Designing a minibinder against a TipAS antibiotic-recognition domain

A tyrosine set on a loop is the landmark of this mostly helical site. It belongs to a TipAS antibiotic-recognition domain-containing protein from Bacillota, the target of a three-helix, 72-residue minibinder.

Target sequence: MQKEAKILWGHTDAWKEFEQKNAHTDAEQAGRQLMDILTSVGAMQTLAPDAPAVQEKIAALQNHITTHFYTCTGEILASLGQMYVQDDRFRKNIDKQCGEGAAEFIHRAIDIYCKKEE

Starting binder: MKSKFQKRFELFMKIAKKVLADESPYVKANVLTNFFVYEPENEDETEEEFREFIEDLAKKYEKLEEEIKKNQ

A model of the two together, with the target as the first chain:
Amino acid sequence: MQKEAKILWGHTDAWKEFEQKNAHTDAEQAGRQLMDILTSVGAMQTLAPDAPAVQEKIAALQNHITTHFYTCTGEILASLGQMYVQDDRFRKNIDKQCGEGAAEFIHRAIDIYCKKEE
Amino acid sequence: MKSKFQKRFELFMKIAKKVLADESPYVKANVLTNFFVYEPENEDETEEEFREFIEDLAKKYEKLEEEIKKNQ
Repeated sequence: MQKEAKILWGHTDAWKEFEQKNAHTDAEQAGRQLMDILTSVGAMQTLAPDAPAVQEKIAALQNHITTHFYTCTGEILASLGQMYVQDDRFRKNIDKQCGEGAAEFIHRAIDIYCKKEE
Repeated sequence: MKSKFQKRFELFMKIAKKVLADESPYVKANVLTNFFVYEPENEDETEEEFREFIEDLAKKYEKLEEEIKKNQ
């Protein structure tokens, strides 16, 4: 019980992590780099979402968030991918910036990545 | 002089700290990341509109978090 609760709530406070990392990171540049990674995945929509090149970019996405924002667990990453397709505000922007259909492709690629990490 | 991004980012952080004060680390982390993927069509977004965006997004992540807890 204690250990399970710590795993879900045992992430450090994301605000605290972000504020500590943000003192050493340009937030605007980090955000642009995040979108650049999503664009790279969207550019590979002709590949299968489990293709090694696609999966390498999803790993890069997770590492980027962890390096510049907060410790991005598989649960957080999966939730981000799900929100990209559930919320039109994100789905429309991602498809506009990264290619039509990109949000769905990114979501599928993330789910595959997170399942492999189990 | 602050850039447009810096002005919006500071406003986001101020509002989100208040709105998300009682939210889990999971909700806070997801909402924070989504700020960088969100692009408003209108740069004149009011503070109230921004608050509503953050509140709506937080509620959606609360539901996802509840689903995760049920599967444990």

Every structure and outcome here comes from computation, with no experiment behind it.

The tyrosine is target Y70, met by the binder's helix 2. Helix 1 lies along target W15 and F18, and helix 3 along target M83 and F90. Each step makes two replacements in the parent sequence, the best binder so far.

Step 1. Are N30->R and I68->G favourable or unfavourable for binding? Prediction: unfavourable, so the parent sequence stays. In helix 2, N30 rests on target L80; arginine adds target I76 and a hydrogen bond to S79, while binder Y26 loses its own bond to that serine. In helix 3, glycine gives up a faint contact. Competition for the serine or a floppier helix could be the cost.

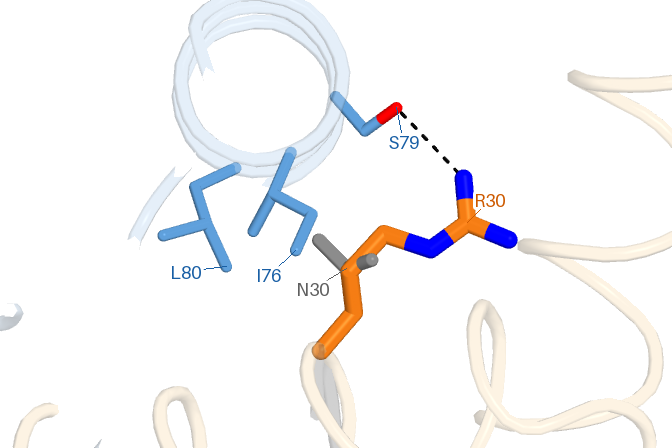
N30->R beside target I76, S79 and L80, with the old side chain gray, the new one orange and the target's residues blue. Only one of the repeated predictions is pictured each time, with dashes for its possible hydrogen bonds; only those that persist from model to model count as bonds in the text.

Step 2. If the binder carries P25->A and I68->R, does it bind more strongly? Prediction: no, binding stays about the same, and neither is kept. Proline and alanine at 25, in helix 2, both just graze the target. R68 meets target A78 and hydrogen-bonds to S79 and Q82, but such peripheral bonds may only replace bonds to water.

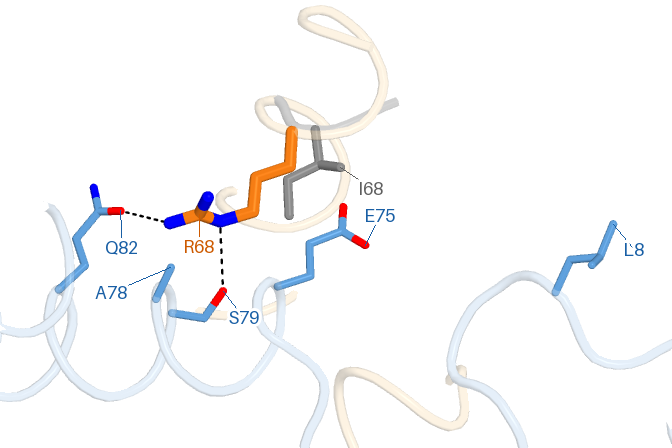
I68->R with target E75, A78, S79 and Q82.

Step 3. Should the variant with Y26->F and L64->I bind less well than the parent sequence? Prediction: no, better binding is anticipated, and both are carried forward. Without its hydroxyl, the ring at 26 in helix 2 lies across target E75, I76 and S79, and binder N30 takes over the hydrogen bond to the serine. Position 64, in helix 3, touches target Q82 either way. Broader ring packing is a plausible, unisolated cause.

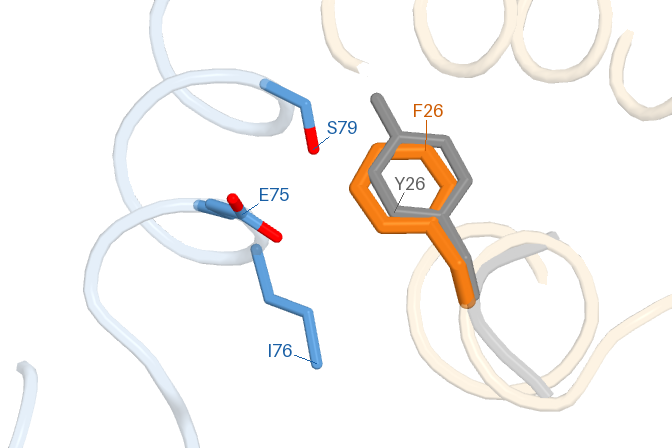
Y26->F with target E75, I76 and S79.

Step 4. Do F36->W and I64->Y help or hurt binding? Prediction: they hurt, and both are dropped. F36, in helix 2, sits against target F18, A27, G31 and F69, and tryptophan adds target L34. Y64 adds target S79 to Q82. These extra contacts do not explain the loss, though either ring may be too bulky.

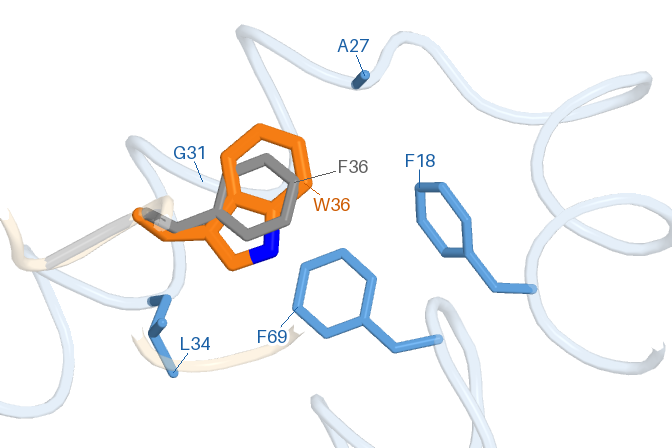
F36->W among target F18, A27, G31, L34 and F69.

Step 5. Would N30->E and F36->K strengthen binding? Prediction: no, it weakens sharply, and the parent sequence stands. E30 lies by target I76 and L80 without asparagine's hydrogen bond to S79. K36 bonds to the backbone of target A27 but leaves F18, and binder K17 loses its salt bridge to target E19. Both new charges face nonpolar surface, where shedding water is probably expensive.

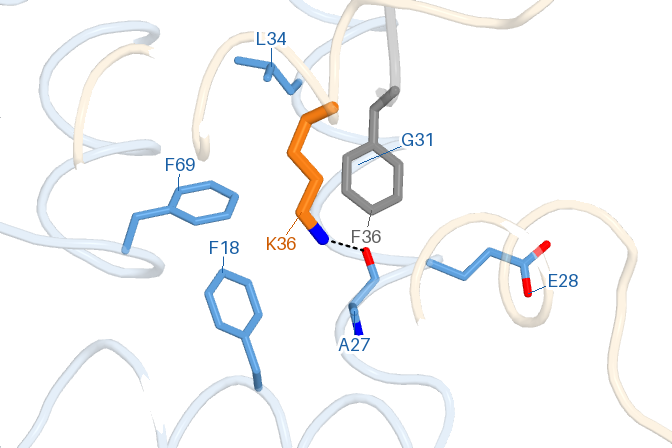
F36->K among target F18, A27, G31 and F69.

Step 6. Is weaker binding expected with V37->T and F53->E? Prediction: no, it is comparable, and neither is adopted. Threonine at the end of helix 2 keeps valine's contact with target M35 and backbone bond to N93, but exchanges target Y84, F90 and I94 for L34. In helix 3, E53 trades packing on target R89 and F90 for a backbone hydrogen bond to R89. The lost packing is surprisingly well tolerated.

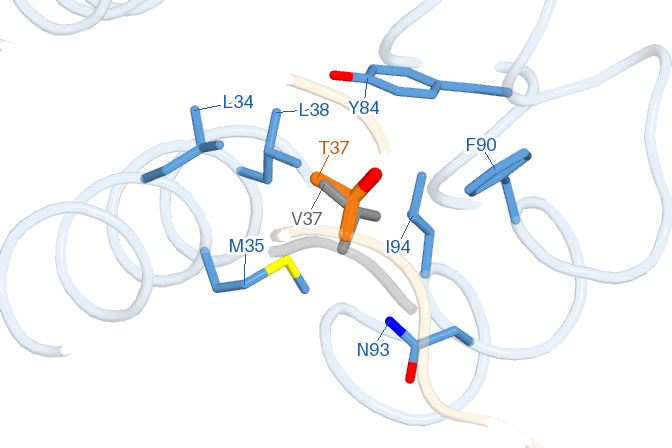
V37->T with target L34, M35, Y84, F90 and N93.

Step 7. Are N34->E and I64->L good or bad for binding? Prediction: neither; they look neutral and are set aside. Binder N34, in helix 2, touches target F90, and the longer glutamate also reaches target L80 and Y84. L64 adds target S79 to Q82. The added packing may be offset by placing a charge among nonpolar groups.

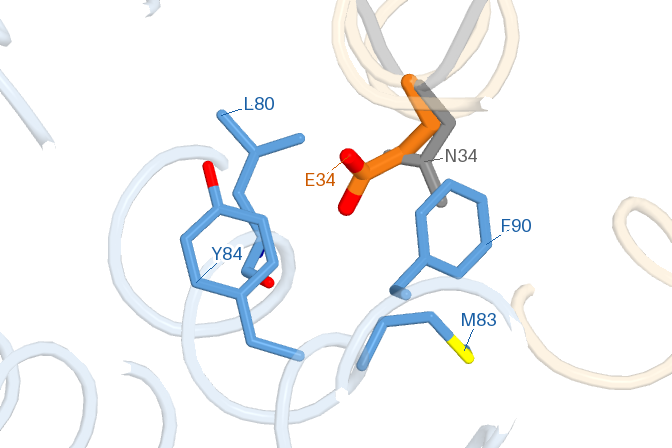
N34->E with target L80, Y84 and F90.

Step 8. Does binding tighten with N30->G and N34->S? Prediction: no, it holds about level, so the parent sequence remains. Glycine loses the hydrogen bond to target S79 and scarcely reaches L80, while serine keeps the contact with target F90. Neither asparagine appears essential.

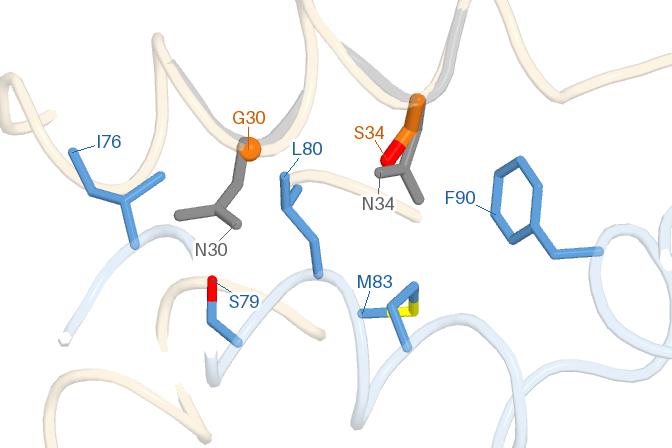
N34->S and N30->G with target S79, L80 and F90.

Step 9. Would one expect A16->L and T33->H to weaken binding? Prediction: no, stronger binding is expected, and both enter the parent sequence. In the middle of helix 2, T33 hydrogen-bonds to target Y70. Histidine bonds to target Y84 instead and packs against L34, L80 and Y84. A ring with polar nitrogens seems suited to this greasy patch containing a hydroxyl. L16, in helix 1, touches target W15 as alanine does, and may contribute too.

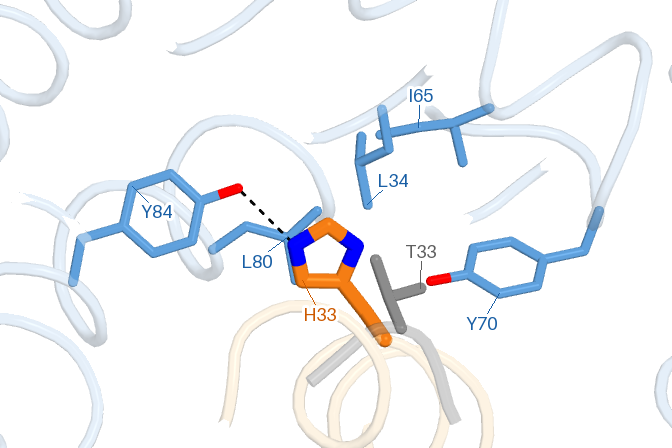
T33->H among target L34, Y70, L80 and Y84.

Step 10. Are K17->V and N34->D favourable or unfavourable? Prediction: strongly unfavourable, and both are discarded. K17, in helix 1, lies along target W15 and forms a salt bridge with E19; valine does neither. D34 still touches target F90. Since position 34 accepts glutamate and serine in other pairs, the missing lysine is the likelier cause, although aspartate is also a poor helix former.

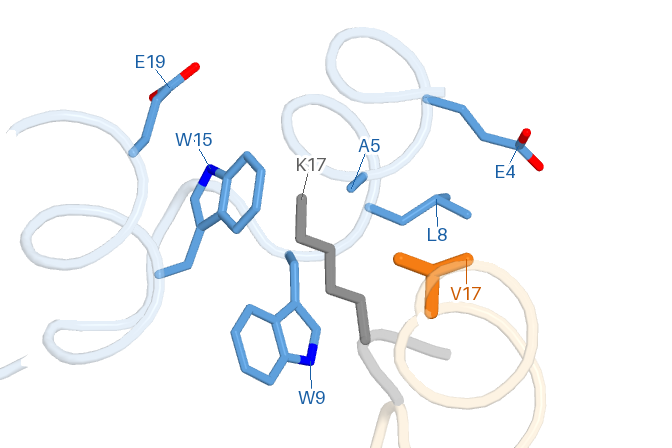
K17->V with target A5, W15 and E19.

Step 11. If the binder carries H33->T and L57->M, is its grip stronger? Prediction: no, it is weaker, and the parent sequence is unchanged. Threonine regains the hydrogen bond to target Y70 but loses target L34 and Y84. In helix 3, methionine covers target M83 and F90 just as leucine does, which points toward the histidine as the loss.

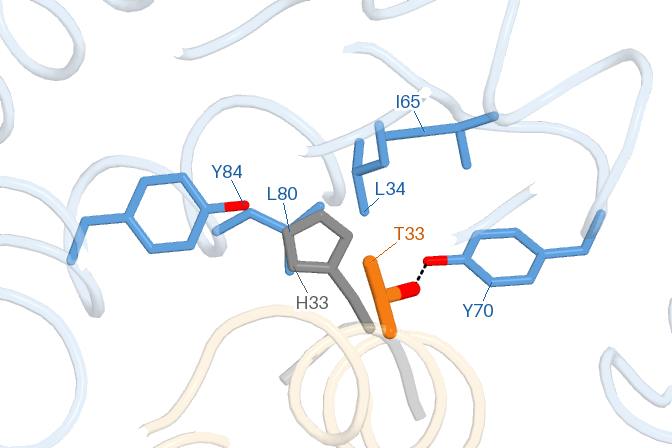
H33->T among target L34, Y70, L80 and Y84.

Step 12. Should F36->Y and L57->Y bind less well than the parent sequence? Prediction: yes, much weaker binding is anticipated, and neither stays. Y36 keeps target G31 and F69 and touches A27, but its hydroxyl finds no hydrogen bond across the interface. Y57 bonds to target D87 and R89 while leaving M83. An unpaired hydroxyl and lost nonpolar packing could both matter.

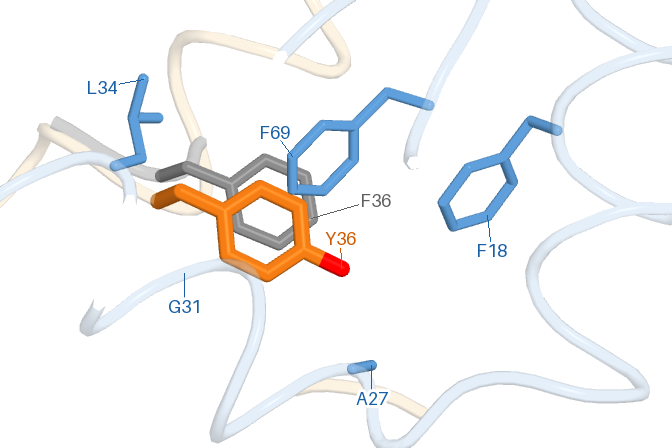
F36->Y among target A27, G31 and F69.

Step 13. Do F26->V and E39->F work for or against binding? Prediction: heavily against, so both are left behind. The smaller valine holds target E75 and I76 but no longer reaches S79. E39, in the loop after helix 2, touches target N93 and forms a salt bridge with K96, whereas phenylalanine makes no lasting contact. Either loss could be responsible.

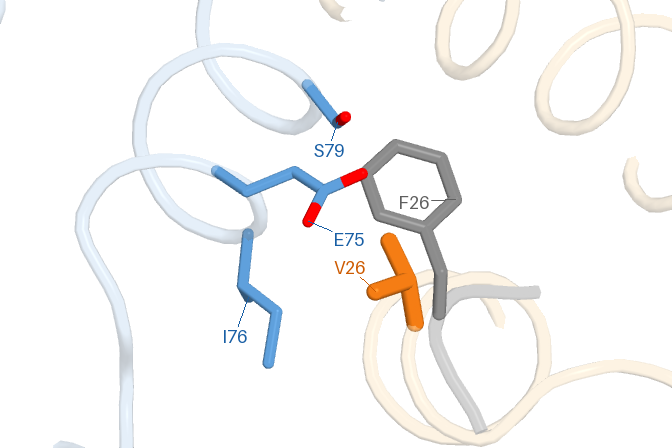
F26->V with target E75, I76 and S79.

Step 14. Would H33->T with I68->K make binding stronger? Prediction: no, it weakens, and the parent sequence holds. T33 again bonds to target Y70 at the expense of L34 and Y84. K68 only brushes target E75, where isoleucine packs. A second decline with a different partner strengthens the case for histidine at 33.

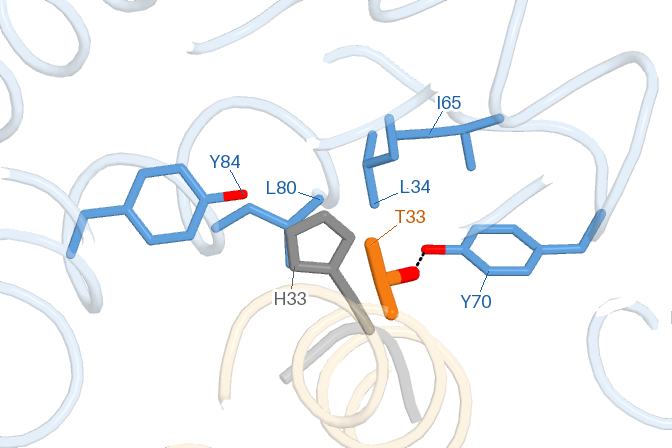
H33->T with target L34, I65, Y70, L80 and Y84.

Step 15. Is poorer binding anticipated with L20->E and L32->I? Prediction: yes, far poorer, and neither is retained. L20, in helix 1, leans on target W15, which glutamate hardly touches, and binder K17 slips off that ring too. In helix 2, I32 keeps target F18 and Y70 and adds A14 and W15. A charge beside the tryptophan may be costly, or isoleucine's branching may fit the helix badly.

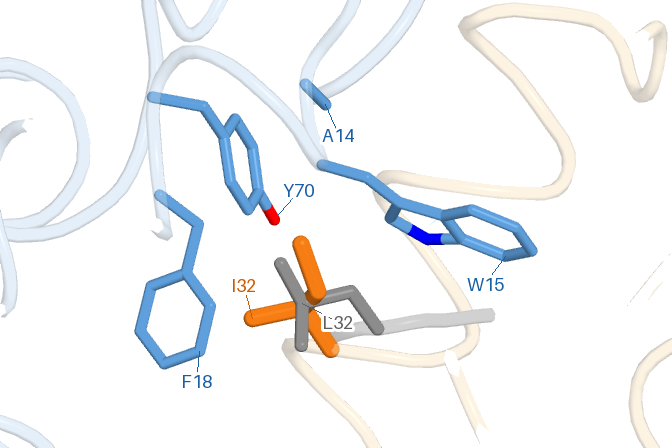
L32->I with target A14, W15, F18 and Y70.

Step 16. Are A29->D and N30->D a help or a hindrance to binding? Prediction: a large hindrance, and both are rejected. A29, in helix 2, nestles against target W9 and Y70 and makes a backbone hydrogen bond to the tyrosine. Aspartate retains only the Y70 packing, and D30 sits on target L80. Adjacent negative charges probably suit neither this surface nor the helix.

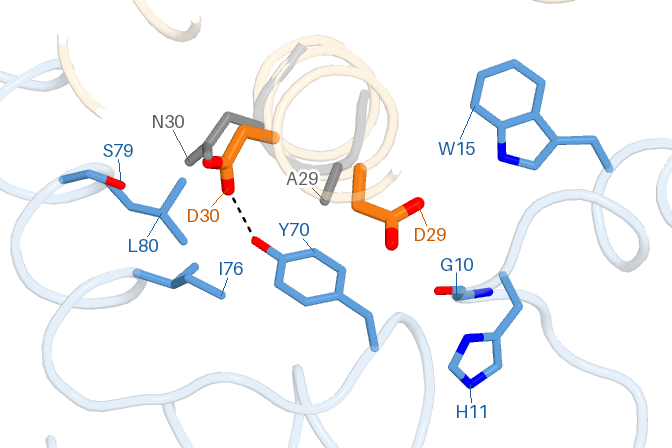
A29->D and N30->D with target Y70, I76, S79 and L80.

Step 17. Does the binder hold more tightly with K60->L and Y61->L? Prediction: no, more loosely, so the parent sequence continues. Both helix 3 positions still touch target M83, but L60 cannot form lysine's salt bridge with target D87, and L61 loses tyrosine's contact with target S79. Removing a positive charge near target R89 apparently does not compensate.

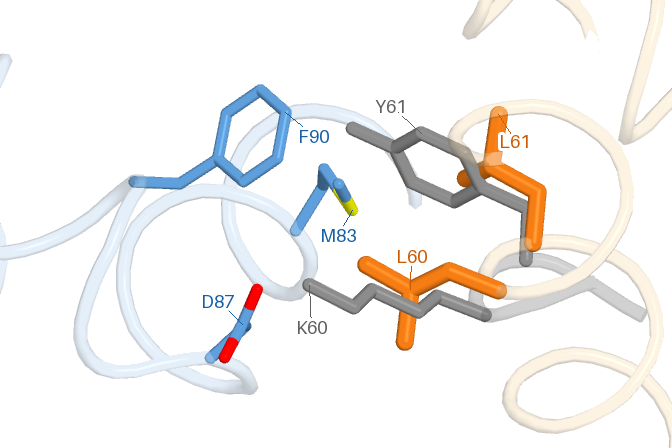
K60->L and Y61->L with target M83, D87 and F90, the old binder laid onto the new pose.

Step 18. Would one expect P25->A and N30->A to bind less well than the parent sequence? Prediction: no, better binding is expected, and both are kept. A25 touches target W9 as proline does, while A30 only skims target Y70 and L80. These contacts hardly explain the gain. Alanine may steady helix 2 and spare a polar group from burial, but the credit cannot be divided.

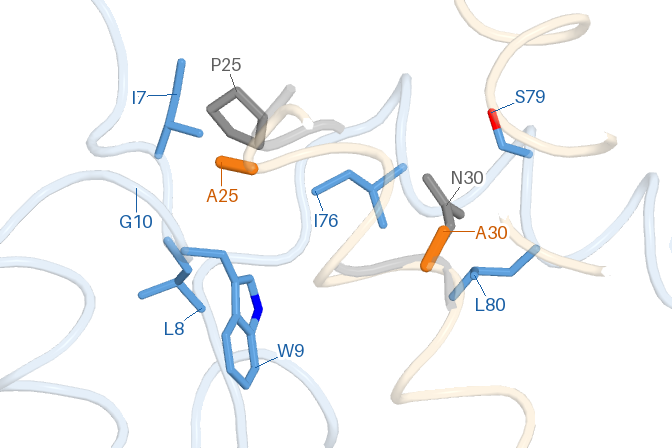
P25->A and N30->A with target W9, I76, S79 and L80.

The best design overall comes from step 18 and carries A16->L, P25->A, Y26->F, N30->A, T33->H and L64->I. Its modelled interface is confident, and it is predicted to bind far better than the starting binder.

Final binder: MKSKFQKRFELFMKILKKVLADESAFVKAAVLHNFFVYEPENEDETEEEFREFIEDLAKKYEKIEEEIKKNQ

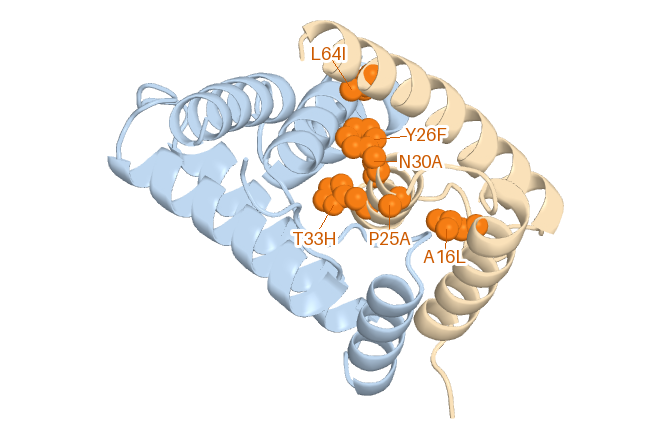
The whole final complex, target pale blue and binder pale orange, with side chains that differ from the start as orange spheres.

What does this target want? With the caveat that every replacement has a partner, the predictions favor a largely nonpolar face on helix 2. Binder position 26 suits a phenylalanine over target E75, I76 and S79, and position 36 a phenylalanine against target G31 and F69. Between them, histidine at 33 packs on target L34 and L80 and bonds to Y84. Alanine suits 29, against target W9 and Y70, as well as 25 and 30, and leucine suits 32, by target F18.

Around that core, the predictions favor keeping the salt bridges from binder K17, E39 and K60 to target E19, K96 and D87 respectively, with binder L57 and Y61 covering target M83. Positions 37 and 53 look more forgiving, as does 34 with serine or glutamate.

The predictions weigh against charges at binder positions 20, 29, 30 and 36, larger or hydroxyl-bearing rings at 36, and smaller side chains at 26 and 33. Extra contacts alone are a poor guide: what seems to count is whether a side chain's size and polarity match the surface it covers.